Interviewer: The design is an antibody Fv against a DUF2384 domain-containing protein from Marinobacter.

Target: MNHAPGETTIEQHRAGLKAAIRILQAWGIEGPDQARILNIDQALVDAPETIDTTAQSQLTKISYLLNIHASLKELFQNPENHSGFMMSINQNPPYYGQRPLDFVLTGKLEAIKEVFESLELLKYGQ

Starting design: VH: EVKLVESGGGLVKPGGSLKLSCTASGIDVEEYLMSWVRQIPEKRLEWVASIRLADRTYYPDSVKGRFTISRDNVRNILYLQMSSLRSEDTALYYCARLSVEDYWGQGTLVTVSS VL: DIVMTQAAFSNPVTLGTSASISCRSTKSLLNIFGNNDLYWYLQKPGQSPQLLIYQGSNRASGVPDRFSSSGSGTDFTLRISRVEAEDVGVYYCAQLLTEVITFGGGTKLEIK

Modelled complex:
């Protein structure tokens, strides 16, 4: 089903939001931080199916979170290493002693993008 | 060139409070793990606080609840708020980035004495 | 907390010969990425500490190749070949594996 190029339906937005919340929960990020990171009210964290607007900035952040999750699944066979990667102190660039999770916890798109880009470098061998 | 300059040390009575500052240049304190490390004269180094992205903070049990690390990302200053000070907190306090690349200030002396 | 243990003094060495400094941790420092998060610092008299070795065996920028570190898991050794007078100071190992950072007690390099 297609709308104008680059547009997302409310149903796609709701599905992406639900998936992003589950991903954040799997990484150990709790509800108030989920709301802040996703830039939504806590009520929407608790009931994501009730969102009735679409915002491109939210969709971009959701897309990076989903892509980080997909990259982790591609890189690590053991699911425990998906959250393990995010929660572990990482001395390699760009982390330099911080957890990849810490970057996501900023809620800043640029920091989340850095996590995704670092995983893409690992996937393709440098 | 990265430069870290500590200030705010001095003499304080037991039970008192003191706030240390670390002015940074050549590095944005917002972007990196930043730490405070103290050294009792002629004794070992002891890490006492770190702040990571998203203002996540960590402390050893020896200072937890008494020390608070924070930063002003606009002015590029790292802080250590110390309260309920004890004589064993007497030390030279370093501001540092501890990583695969390190930077240390010169230290600021805190003396806790009657 | 992970405890880092060092002897307070090295065996005395003659200038131009080798010195070795041991460090032991109460838990393995091998992280999930395959690196040992063991770090060595030198504090020369009157100076702030400076990094010598990061992640077990990598020399920090500007550190001469006469400094090397070996070991894995819980046992690590810093070796200084061709010891020079400027190497005098206290050598600290540290672990940066966890949110809680711990330093060894320091080993003072003794030269005859």

Numbering sequentially along each chain, how does it sit?

Designer: The structures and binding outcomes here are all computed, not measured. Heavy-chain L53 rests against target Q98, D102, F103 and T106, and heavy-chain E30 pairs with target K108. Light-chain F33 lies against target F85 and N90, while the light-chain L96 backbone hydrogen-bonds to target Q91.

Interviewer: Would you expect heavy-chain A54Y/S99F to loosen its hold?

Designer: Yes, the predicted hold loosens greatly. Both small residues border the target, A54 at L105 and T106, S99 near Q91, Y96 and G97. Aromatic rings may not fit, but the variant's placement is too uncertain to tell.

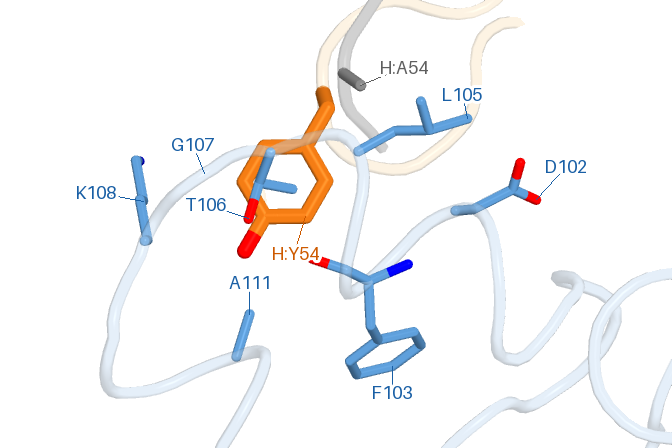
Heavy-chain A54Y is overlaid on the earlier pose near target L105 and T106, with the old side chain gray, the new orange and target residues blue. The close-ups each come from a single predicted structure, whose polar contacts are dashed; the text follows the consensus of the predictions, so the two can differ.

Interviewer: What happens with heavy-chain L33A/light-chain N35Y?

Designer: Predicted binding rises, making this the current lead. Locally, little explains it: heavy-chain A33 still meets target Q98, and light-chain Y35 only grazes target N92. New contacts elsewhere, including a hydrogen bond from light-chain Q55 to target N92, suggest the interface resettles.

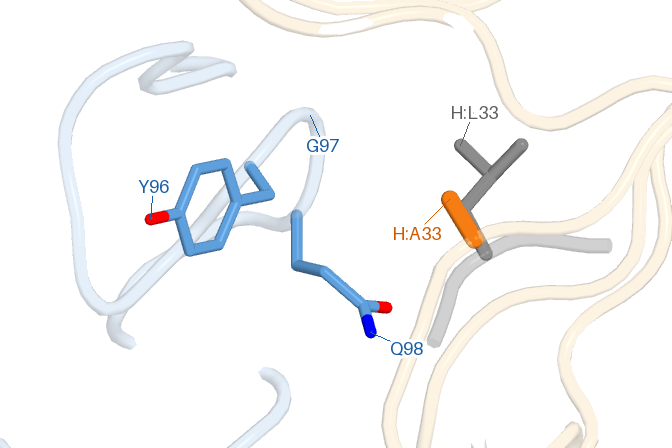
Heavy-chain L33A is shown with target Y96, G97 and Q98.

Interviewer: With heavy-chain L53I/light-chain F33Y, is binding tightened or loosened?

Designer: Seemingly neither, as modelled, so the current lead stays. Isoleucine keeps leucine's contacts, and tyrosine hydrogen-bonds to the target's F85 backbone. Losses elsewhere, including heavy-chain E31's backbone bond to target Q98, may offset that gain.

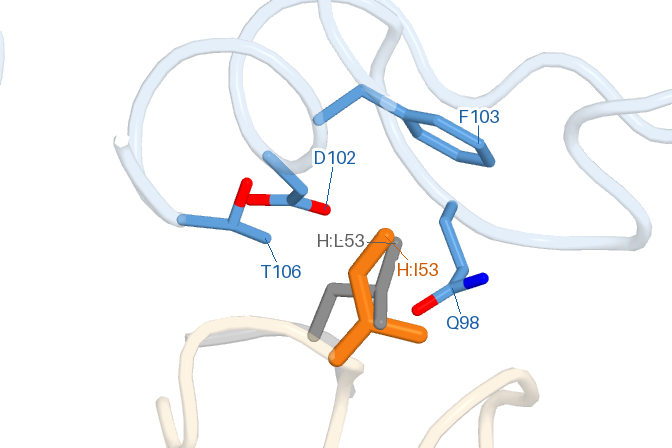
Heavy-chain L53I is shown with target Q98, D102, F103 and T106.

Interviewer: If the current lead acquires light-chain F33L, which way does binding move?

Designer: It is predicted to stay flat, and the change is left out. Leucine keeps touching target F85 but gives up S88 and N90, so an aromatic ring seems dispensable here.

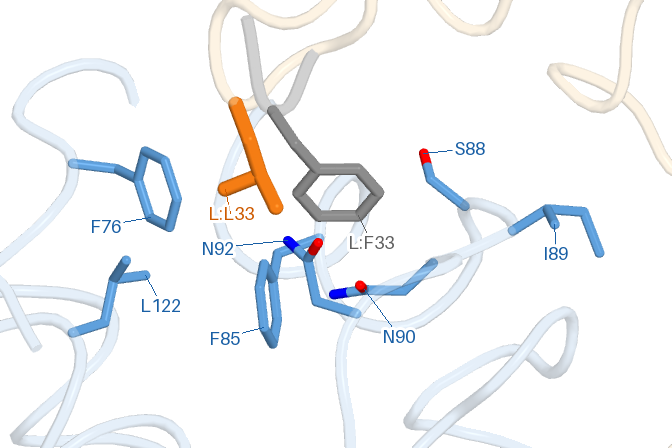
Light-chain F33L is shown with target F85, S88 and N90.

Interviewer: Would you expect heavy-chain R56I to loosen the hold?

Designer: No, the computed hold tightens, and this becomes the current lead. Arginine forms a salt bridge with target D33 but sits near the positive target R99. Isoleucine instead rests against target D102. Relieving that repulsion plausibly outweighs losing the bridge.

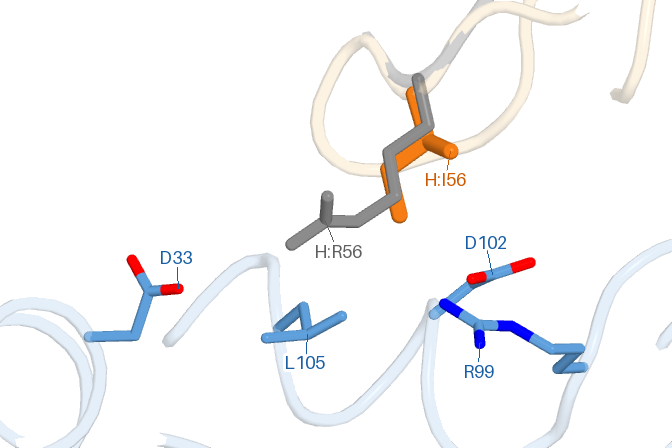
Heavy-chain R56I is shown with target D33, R99, D102 and L105.

Interviewer: What happens in the heavy-chain L98T/light-chain Y35T variant?

Designer: Predicted binding drops. Heavy-chain 98 loses its faint touch on target Q91, and light-chain 35 no longer reaches target N92. Such marginal contacts explain little; perhaps the larger side chains support the binder's loops.

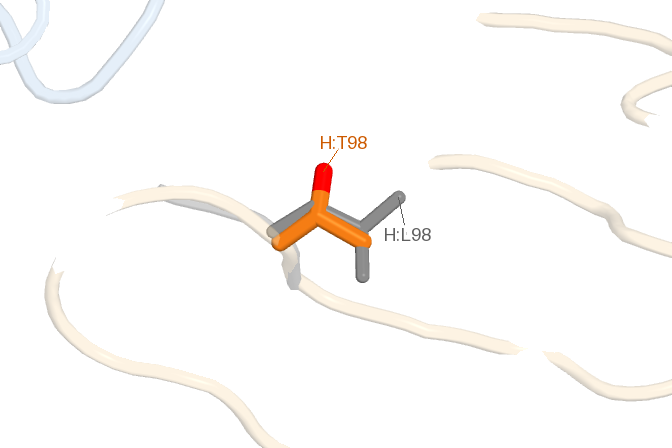
Heavy-chain L98T is shown, with no target residue near enough to draw.

Interviewer: Does heavy-chain A54L/light-chain L96D tighten or loosen binding?

Designer: It loosens sharply in the prediction. Heavy-chain L54 keeps target L105 but loses T106, while light-chain D96 bonds to target Q91 through its side chain instead of its backbone. Crowding by leucine or partial burial of aspartate's charge could be responsible.

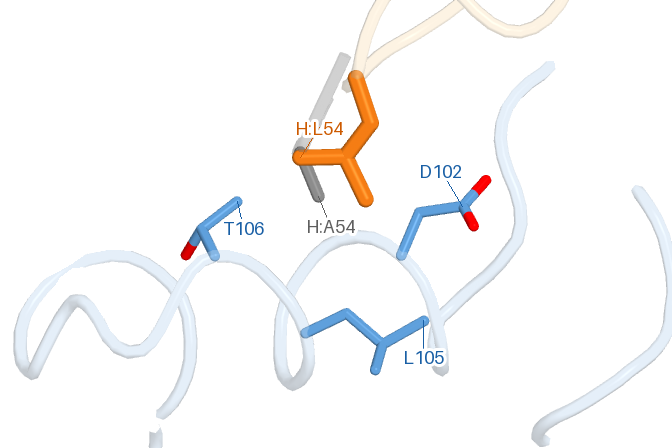
Heavy-chain A54L is shown with target D102, L105 and T106.

Interviewer: Suppose the current lead takes heavy-chain A33K/light-chain I32V. Where does binding go?

Designer: Downward, as modelled. Lysine adds contact with target G97, but valine only brushes target S88, where isoleucine covers G84, F85 and S88. Either that lost packing or the added charge may be costly.

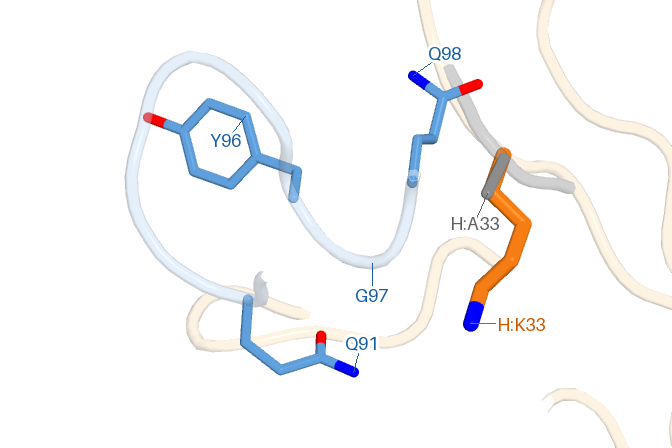
Heavy-chain A33K is shown with target Y96, G97 and Q98.

Interviewer: Would heavy-chain S99Y/light-chain F33Y loosen the hold?

Designer: Yes, the predicted loss is large. Light-chain Y33 gains hydrogen bonds to target F85, S88 and N90, but heavy-chain Y99 trades serine's bonds with target Q91 for packing. Since F33Y also appears in a neutral round, replacing serine is the likelier cause, though it isn't isolated.

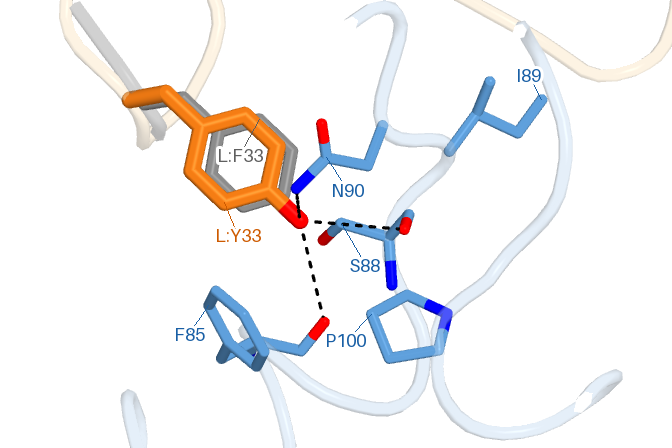
Light-chain F33Y is shown with target F85, S88 and N90.

Interviewer: What becomes of binding with heavy-chain L98I/light-chain L96V?

Designer: It is expected to fall steeply. Light-chain V96 keeps its contacts with target Q91, but heavy-chain I98 loses touch with the target, and neighbouring S99 stops bonding to Q91. Both replacements branch close to the backbone, which might distort the loops. New bonds from light-chain Y35 apparently cannot compensate.

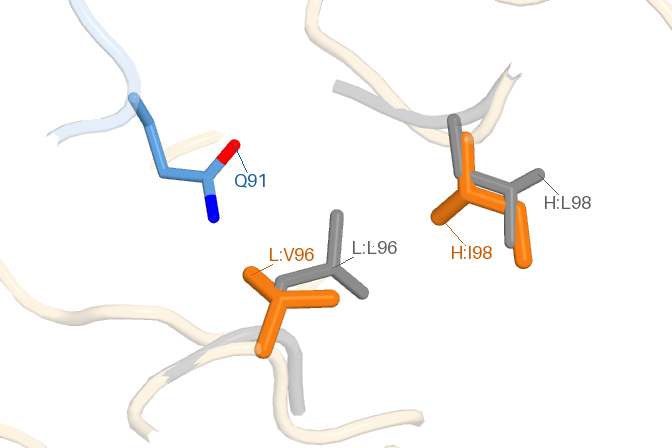
Light-chain L96V and heavy-chain L98I are shown with target Q91.

Interviewer: With heavy-chain E101I, is binding tighter or looser?

Designer: Neither, by the look of the prediction, so the current lead stands. Both side chains merely skim target Y96, suggesting the interface asks little of this position.

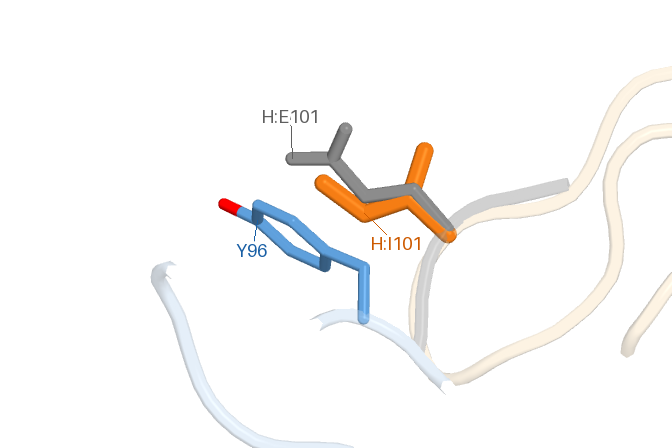
Heavy-chain E101I is shown with target Y96.

Interviewer: If heavy-chain R97N/V100L is added, which way does binding move?

Designer: Far downward, as computed. Asparagine loses arginine's contact with target Y96, and leucine, although larger than valine, only grazes target Q91 and Y96. Heavy-chain R52 also loses its salt bridge to target D102. Either change could disturb the fit.

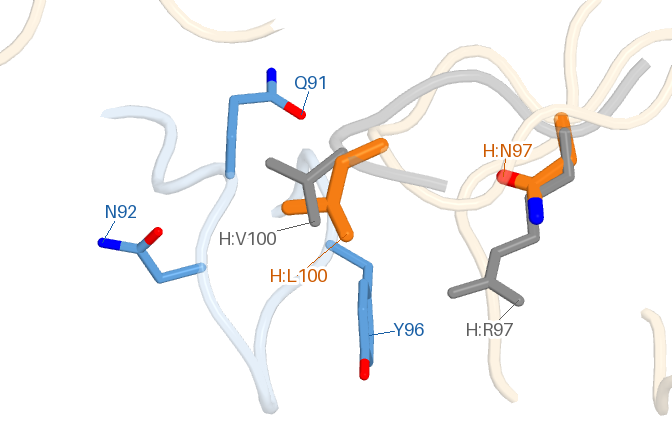
Heavy-chain R97N/V100L is shown with target Q91, N92 and Y96.

Interviewer: Would you expect light-chain F33L/D37E to loosen the hold?

Designer: No, it is predicted to tighten, and both changes enter the current lead. Leucine nestles against target F76 and F85, while the longer glutamate lies against target Q91, which aspartate hardly reaches. Light-chain E99 also gains a salt bridge with target R99. F33L alone is neutral on an earlier lead, which points to D37E or the combination.

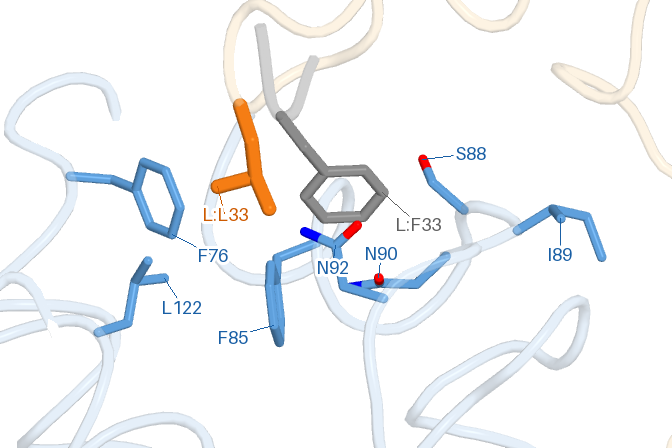
Light-chain F33L is shown with target F76, F85, S88 and N90.

Interviewer: What happens with heavy-chain L53F/light-chain L96F?

Designer: Modelled binding declines. Both rings keep the leucines' target partners, but heavy-chain E31, A54 and I56 lose contacts with target Q98, T106 and D102, respectively. The extra bulk may push neighbours away.

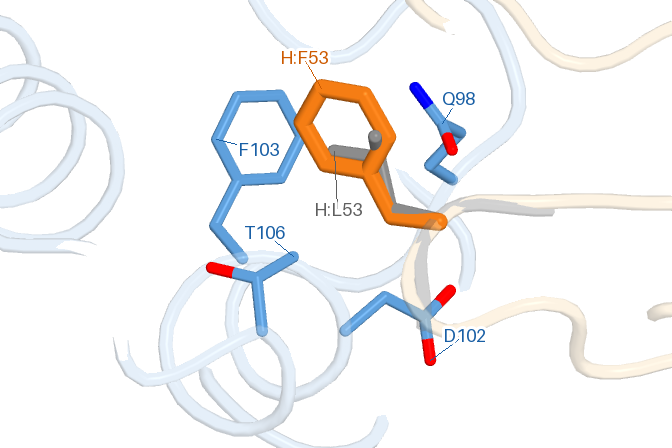
Heavy-chain L53F is shown with target Q98, D102, F103 and T106.

Interviewer: Which design comes out best overall?

Designer: The one carrying heavy-chain L33A/R56I and light-chain F33L/N35Y/D37E. It is predicted to bind far better than the start, with a confidently modelled interface.

Its sequence: VH: EVKLVESGGGLVKPGGSLKLSCTASGIDVEEYAMSWVRQIPEKRLEWVASIRLADITYYPDSVKGRFTISRDNVRNILYLQMSSLRSEDTALYYCARLSVEDYWGQGTLVTVSS VL: DIVMTQAAFSNPVTLGTSASISCRSTKSLLNILGYNELYWYLQKPGQSPQLLIYQGSNRASGVPDRFSSSGSGTDFTLRISRVEAEDVGVYYCAQLLTEVITFGGGTKLEIK

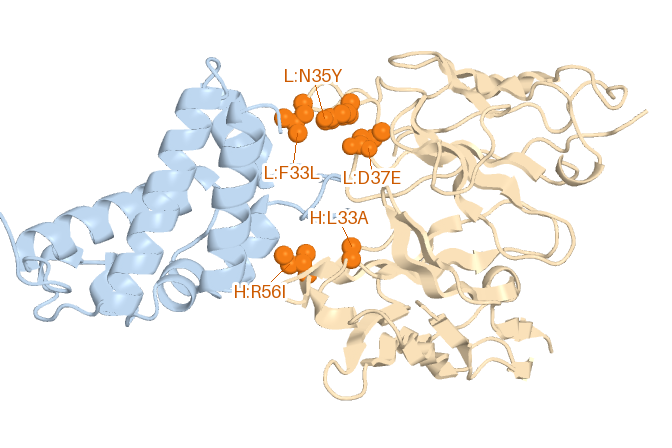
The final complex shows the target in pale blue and the binder in pale orange, with side chains that differ from the start as orange spheres.

Interviewer: So what does this target want from a binder?

Designer: The predictions favor a close fit around the target's loop from Q91 to R99. Target Q91 takes hydrogen bonds from the small heavy-chain S99 and the light-chain L96 backbone, with light-chain E37 alongside. Heavy-chain R97 and V100 cover target Y96.

Around target D102 to T106, they favor aliphatic residues at heavy-chain 53 and 56, with alanine at 54. Target F85 suits hydrophobic side chains at light-chain 32 and 33. Heavy-chain E30, heavy-chain R52 and light-chain E99 supply opposite charges to target K108, D102 and R99, respectively.

They argue against arginine at heavy-chain 56. More tentatively, because these changes come in pairs, they disfavor bulk at heavy-chain 54 or 99, and replacing the leucines at heavy-chain 98 or light-chain 96.